Mutating a minibinder against an Ectobacillus histidine phosphatase family protein

The target was a histidine phosphatase family protein from Ectobacillus, possibly a single domain of it: MKISLIKHGRKEMTSDFMNARQFRKWLVQYNKKNILPEKNIPNDTVEAIRSAKIVLSSTATSAIQTATLLTDSLSFVQNPIFDETDLPFVIKVPQWVKLKPSGWITMSRTLWMAGFSNHIESYAQATHRAKQATDLLIGYALCYDRVALVGHDYFNTMIAKELRKRGWSGPMLVSYDYWDTATYEFPKALEGRKQGFGLTAT

The starting binder had four helices and 83 residues: MSAVDELLSLFSSSPDPDDPKGLALFAVVELSNGKGDTAESLYARLKRGEKNLKKYKKTTKDPEVKKYITLYIKVAEKALKKF

Co-folded model of the target and the binder:
């Protein structure tokens, strides 16, 4: 069985410096942005979609657009359980602190992973959702054998960690550029073990 | 959660960039700054940032700056364990 985790297409990100309040406003608009055109979709991603019997996505605009392009507008299943994890708003940071959006994301994500949530889904709550999302993906893999999910960097990483804990073979951390895929496999040798043992015993 | 709560309290107590506590806070934030918004790029920045802040901690003479660097290193280490 195989589960492929795909990162959505690239969105435009400014290099402008901004304070925390400007970043929060920017992030709301960034999450709604359309993906940019891509000339060269990675071969592993094309193969993952070609071989998949079912394609799933999150509900984010970027994930839906990516899945639409990859499936050539064929049907795929959207589910909010695969949505990206939130970023906490750090309102106590002084106004003189100005960072690029990537810097605010780095700081906010670091605090979030260390346990700060400020009224959003915490890391612990997102871990529980990742376990539920992994159960769902494994359920689809049991029915369809080859499943592809078009999702998000941080939440896909949490799913990947959960899959590896459950004995699926695959990368711990990948160079996750936009459109990249990571594939997790459950060994077929375990699926056939019972049948082979019964034949040799008699 | 005490290291995260302490760090957030220090954010609220730093009034401007000319305050030594504010300069340390700015240095901590700037060392976390970089390109990319991916989980892999965050992992790489935290590893590099932790290494660089440990070096800076050894050379700084201001005990309040050293305190802020120590808190951020603890927060970064908690985050790194989640990968």
């Amino acid at each position: 069985m195989k589960i492929s985790l795909i990162k959505h297409g690239r969105k435009e990100m400014t290099s402008d410096f901004m304070n925390a309040r400007q970043f929060r406003k920017w992030l709301v608009q960034y999450n709604k942005k359309n993906i940019l055109p891509e000339k060269n979709i990675p071969n592993d991603t094309v193969e993952a979609i070609r071989s998949a019997k079912i394609v799933l996505s999150s509900t984010a605009t970027s994930a839906i657009q990516t899945a639409t392009l990859l499936t050539d507008s064929l049907s795929f299943v959207q589910n909010p359980i695969f949505d990206e994890t939130d970023l906490p708003f750090v309102i106590k940071v002084p106004q003189w602190v100005k960072l690029k959006p990537s810097g605010w994301i780095t700081m906010s994500r670091t605090l979030w992973m260390a346990g700060f949530s400020n009224h959003i889904e915490s890391y612990a709550q997102a871990t529980h959702r990742a376990k539920q999302a992994t159960d769902l993906l494994i359920g689809y893999a049991l029915c369809y054998d080859r499943v592809a999910l078009v999702g998000h960097d941080y939440f896909n990483t949490m799913i990947a960690k959960e899959l590896r804990k459950r004995g699926w073979s695959g990368p711990m951390l990948v160079s996750y550029d936009y459109w990249d895929t990571a594939t997790y496999e459950f060994p077929k040798a375990l699926e056939g073990r019972k049948q082979g043992f019964g034949l040799t015993a008699t | 959660m005490s290291a995260v709560d302490e760090l957030l309290s220090l954010f609220s107590s730093s009034p401007d960039p000319d305050d030594p506590k504010g300069l340390a806070l700015f240095a901590v934030v700037e060392l976390s700054n970089g390109k990319g918004d991916t989980a892999e790029s965050l992992y790489a920045r935290l590893k590099r940032g932790e290494k660089n802040l440990k070096k800076y901690k050894k050379t700084t003479k201001d005990p309040e700056v050293k305190k802020y660097i120590t808190l951020y290193i603890k927060v970064a280490e908690k985050a790194l364990k989640k990968f």

The site centered on the target's helical stretch from S102 to A114. Around it lay a largely hydrophobic loop containing W96, helices bearing Y123 and Y154, and a loop running from M172 to Y176. No binder here was made or assayed; every structure and binding effect was computed. Each design added binder mutations to the incumbent, the best design up to that point.

The first design made V75E and K78N in the binder's helix 4. V75 had grazed the target's T110, L111 and A114, while K78 hydrogen-bonded to the backbone of A114. Computed binding fell sharply. No reliable bound arrangement emerged, perhaps because a charge now faced a mostly nonpolar surface and asparagine lacked lysine's reach.

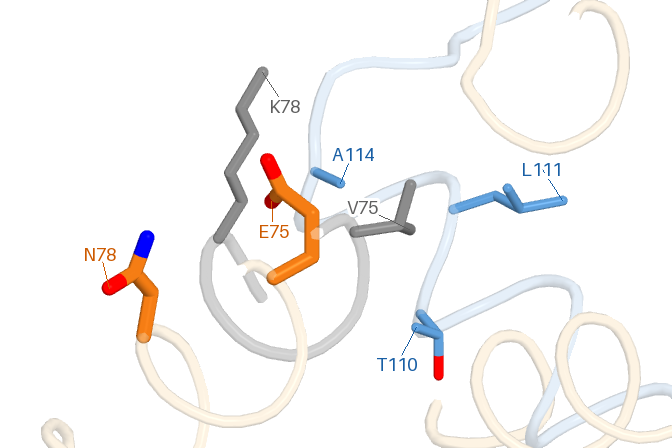
V75E and K78N by the target's T110, L111 and A114, with old side chains gray, new ones orange and target residues blue. The close-ups each come from a single predicted structure, whose polar contacts are dashed; a bond that most other predictions lack is treated as absent in the text.

Next came N33I and K82Y. N33 had hydrogen-bonded to the backbone of the target's G103, and K82 to its M113, Y123 and K161. The pair was predicted to weaken binding greatly, and the binder could not be placed with confidence. Isoleucine's side chain cannot hydrogen-bond, and tyrosine may have been too bulky.

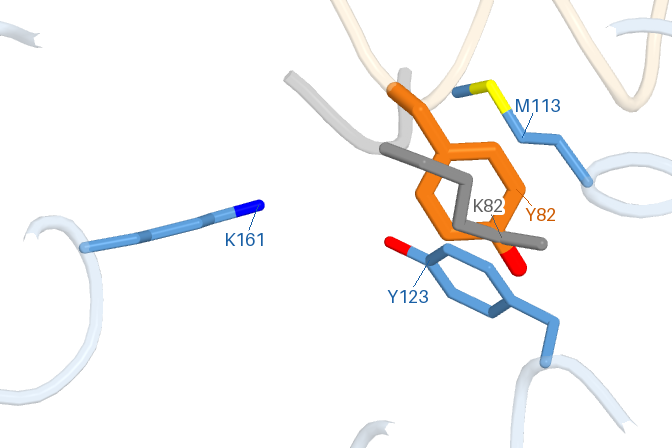
K82Y beside the target's M113, Y123 and K161.

In the third design, G22K changed a residue that brushed the target's W96, and T38R one that rested on its D153. The result was predicted to be neutral. K22 lay against W96 while R38 found no lasting partner, so gains and losses may have canceled.

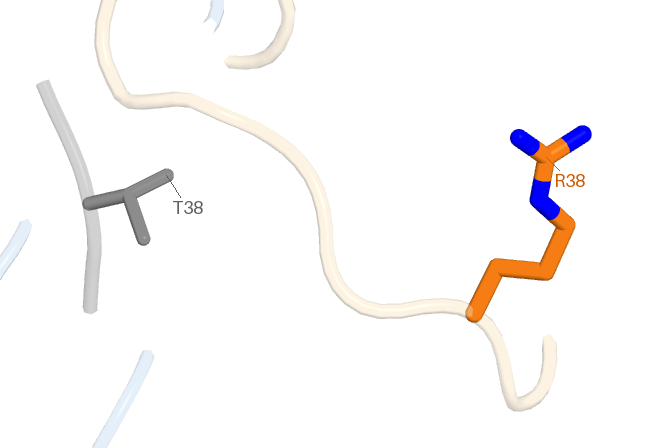
T38R, with no target residue near enough to be drawn.

F26Q and A39G altered the binder residues lying against the target's W96 and Y154, respectively. This brought a large predicted gain, and the design became the incumbent. Q26 still met W96, G39 skimmed the target's Y176, D177 and Y178, and the binder's F83 now reached Y154. Glycine may have let its loop settle differently, though neither mutation was tried alone.

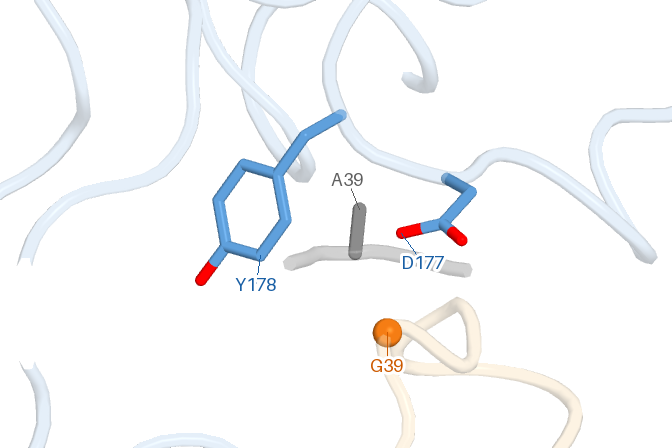
A39G near the target's D177 and Y178.

On that background, F11Y and A79F enlarged two nonpolar residues. F11 had nestled against the target's V90, V93 and M107, and A79 against its T110 and M113. Affinity was expected to drop steeply, and no dependable complex was modelled. A buried hydroxyl at 11 or an oversized ring at 79 could have been responsible.

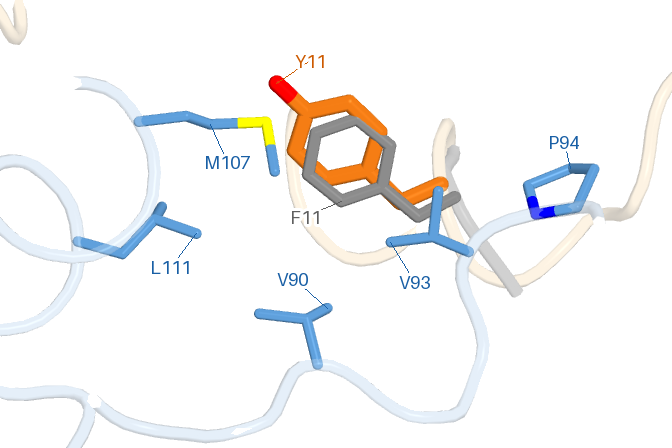
F11Y among the target's V90, V93, P94, M107 and L111.

The sixth design combined L42I, at a residue touching the target's T106 and R109, with K82Q, at the lysine hydrogen-bonded to its M113 and K161. Computed binding went down. I42 traded T106 for the target's I105, and Q82 gave up both hydrogen bonds for one to the target's Y123. Lysine's long, charged side chain may have suited the M113 backbone better.

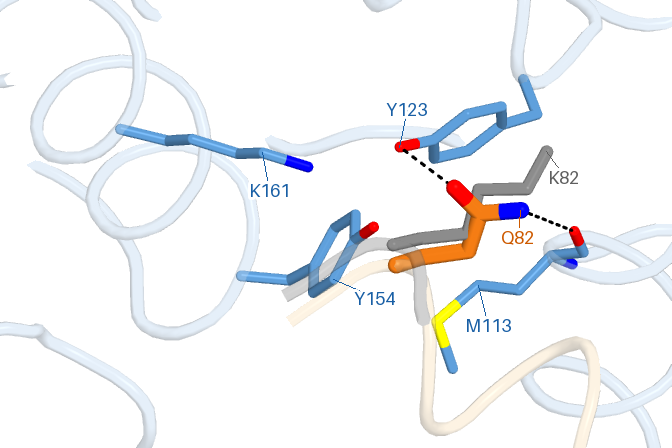
K82Q with the target's M113, Y123, Y154 and K161.

Y43H and A79E followed. Y43 had covered the target's M172 and V174, and A79 sat on its T110 and M113. The mutations were predicted to be strongly deleterious. H43 kept only V174, E79 shifted from T110 toward A114, and the binder's K78 lost its hydrogen bond. Glutamate, like phenylalanine, was probably too large for position 79.

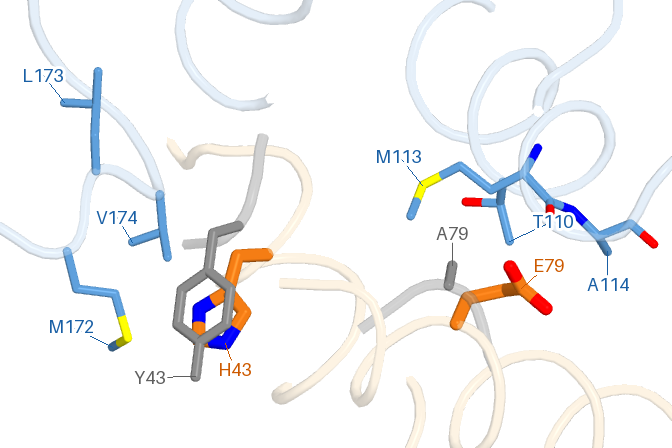
A79E and Y43H, with the target's T110, M113, A114, M172 and V174.

The eighth design paired L25Y with A44T. L25 had fitted against the target's P94, W96 and V97, whereas A44 had no stable contact. A large predicted loss followed. Y25 merely brushed W96, T44 grazed the target's S175, and the binder's V29 let go of V97. Tyrosine seemed a poor fit where leucine had met three nonpolar residues.

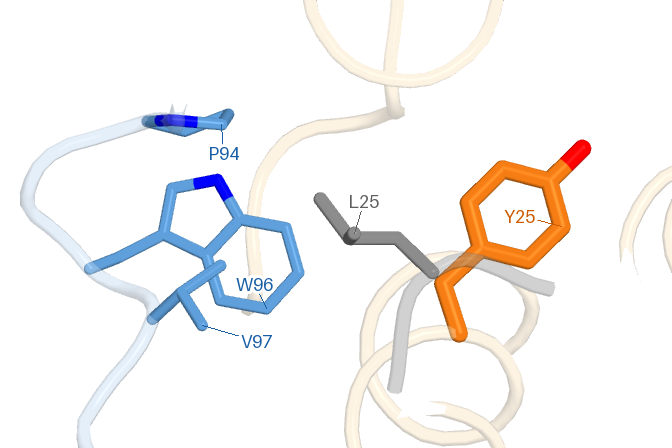
L25Y by the target's P94, W96 and V97.

Y72F and V75N both lay in helix 4, where Y72 had leaned on the target's M107, and V75 on its T110 and A114. Together they were expected to reduce affinity greatly. F72 lost its contact, N75 made only glancing ones, and the binder's K78 lost its hydrogen bond. Both polar replacements of V75 had accompanied large losses, suggesting a need for nonpolar packing there.

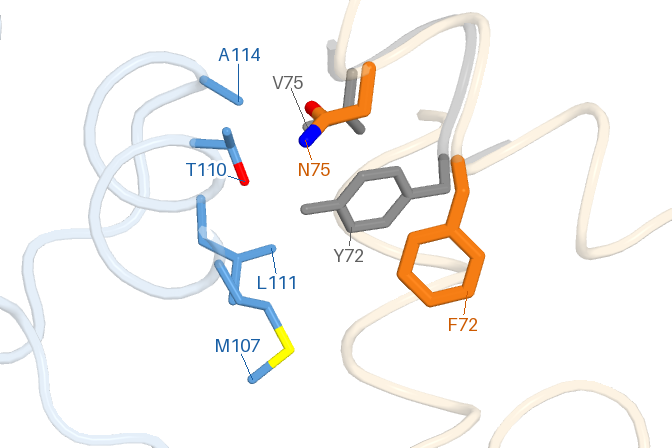
V75N and Y72F facing the target's M107, T110, L111 and A114.

Then came G22A, at the glycine near the target's W96, and L42M, at the leucine against its T106 and R109. These were predicted to weaken binding. A22 touched W96, but the binder's L25 and Q26 no longer did, and M42 left T106 for the target's D153 and Y154. Both replacements of L42 had lost T106, so leucine's shape may have mattered.

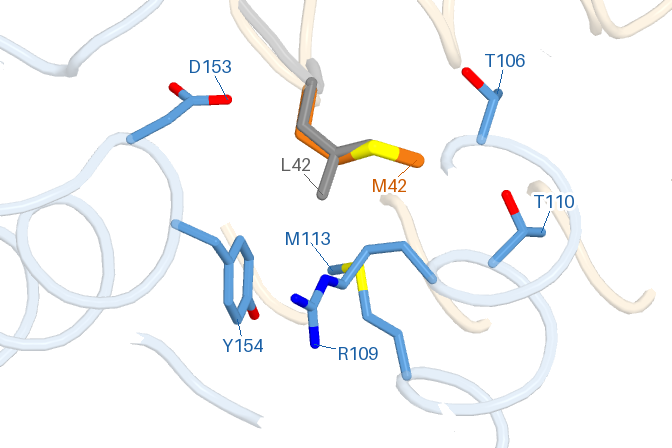
L42M amid the target's T106, R109, D153 and Y154.

D37Y and E40R changed two acidic loop residues. D37 had formed a salt bridge with the target's R10 and touched its M13, while E40 had no regular partner. Computed binding hardly moved. Y37 lost those contacts, and R40 paired with the target's D177 and lay on Y178, though close to the like-charged R10. One salt bridge may have stood in for the other.

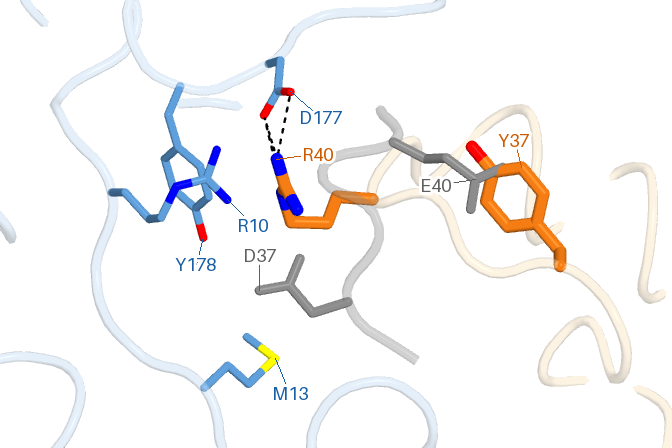
E40R and D37Y near the target's R10, M13, D177 and Y178.

The twelfth design carried Y43Q and F83Y. Y43 had lain on the target's M172 and V174, and F83 on its M113, Y154 and T157. The outcome was a predicted loss. Q43 scarcely reached V174, Y83 left Y154 and T157 for V174, and the binder's S41 lost its hydrogen bond to that residue's backbone. Glutamine, like histidine, apparently covered less of this loop than tyrosine.

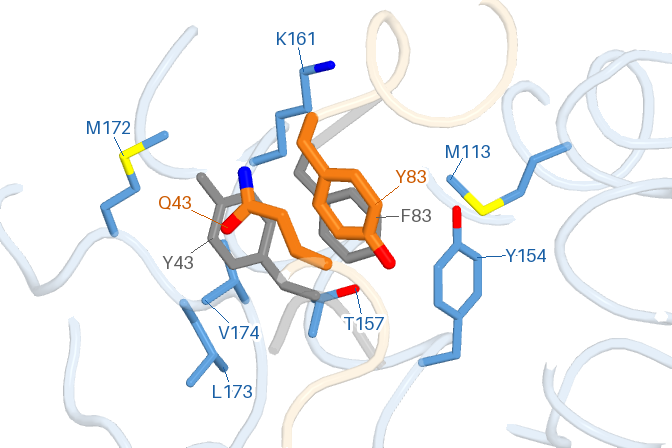
F83Y and Y43Q with the target's M113, Y154, T157, M172 and V174.

S32N changed a serine that skimmed the target's T106, and D37P the aspartate paired with its R10. Computed binding went far down. N32 only grazed the target's G103 and T106, and P37 had no lasting contact. Proline may have distorted the loop, and this time no new salt bridge compensated.

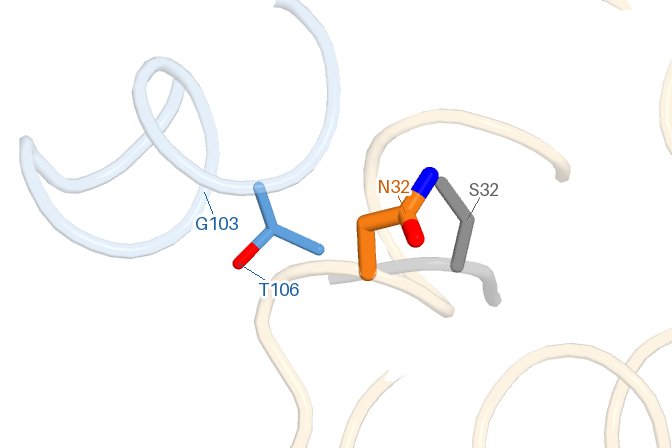
S32N next to the target's G103 and T106.

P17R and A44E came next, at a proline resting on the target's W96 and an alanine without a stable contact. They were predicted to leave binding essentially unchanged. R17 still lay against W96, and E44 just reached the target's S175. Both positions probably had room for longer, charged side chains.

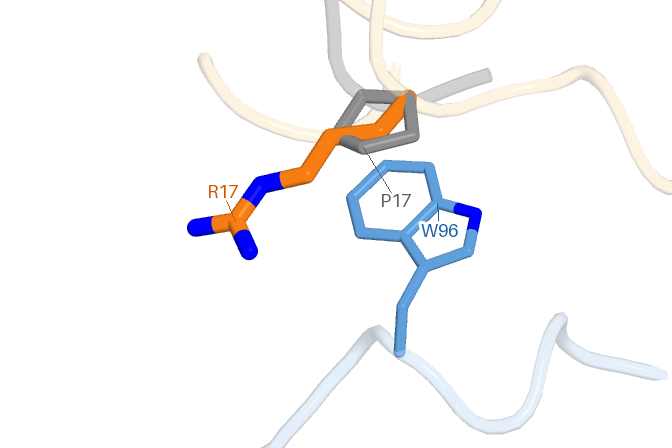
P17R beside the target's W96.

Another design made S41T and L46I. S41 had hydrogen-bonded to the backbone of the target's V174, and L46 had pressed on its T110. The pair was expected to enhance affinity and replaced the incumbent. T41 kept the hydrogen bond and touched the target's S175, I46 made only light contacts, and the binder's K82 gained a backbone hydrogen bond to the target's Y154. Threonine's extra methyl plausibly helped, although its effect was not isolated.

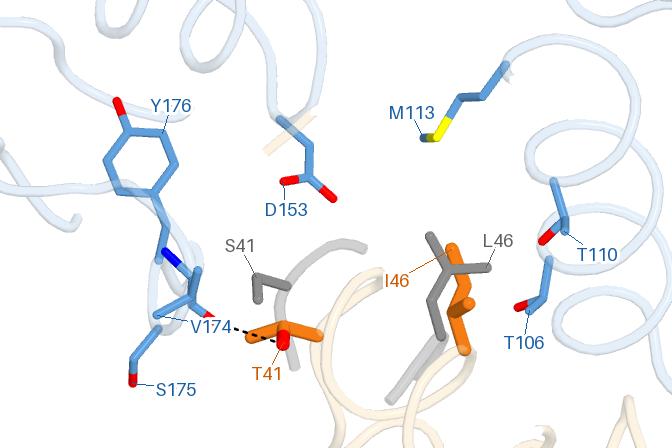
S41T and L46I with the target's T106, T110, M113, V174 and S175.

That design was the best overall, carrying F26Q, A39G, S41T and L46I, with a confidently modelled interface and a large predicted gain over the start: MSAVDELLSLFSSSPDPDDPKGLALQAVVELSNGKGDTGETLYARIKRGEKNLKKYKKTTKDPEVKKYITLYIKVAEKALKKF

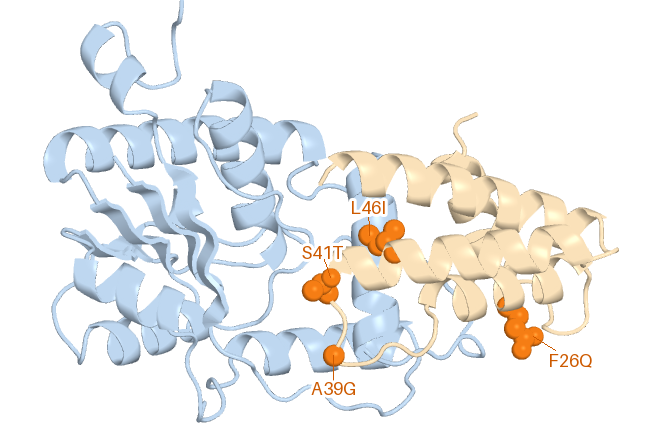
The final complex, with the target pale blue, the binder pale orange and side chains that differ from the start as orange spheres.

Because mutations came in pairs, the lessons for single positions remained inferences. The predictions favored close nonpolar packing along the target's central helix: the binder's F11 and Y72 on M107, L42 on T106, V75 on T110 and A114, and a small A79 on T110 and M113. They also favored L25 against the target's W96 loop, Y43 on its V174, and F83 on its M113 and Y154.

Around that core, they favored binder side chains that hydrogen-bond to the target's backbone, namely N33, T41, K78 and K82, along with the pairings of Q26 with G39 and T41 with I46. Binder positions 17, 22, 38, 40 and 44 appeared to tolerate charge. The changes to avoid, by these predictions, were polar residues at 75, larger ones at 79, tyrosine at 11, 25 or 83, proline at 37, and replacements for L42, Y43 or K82.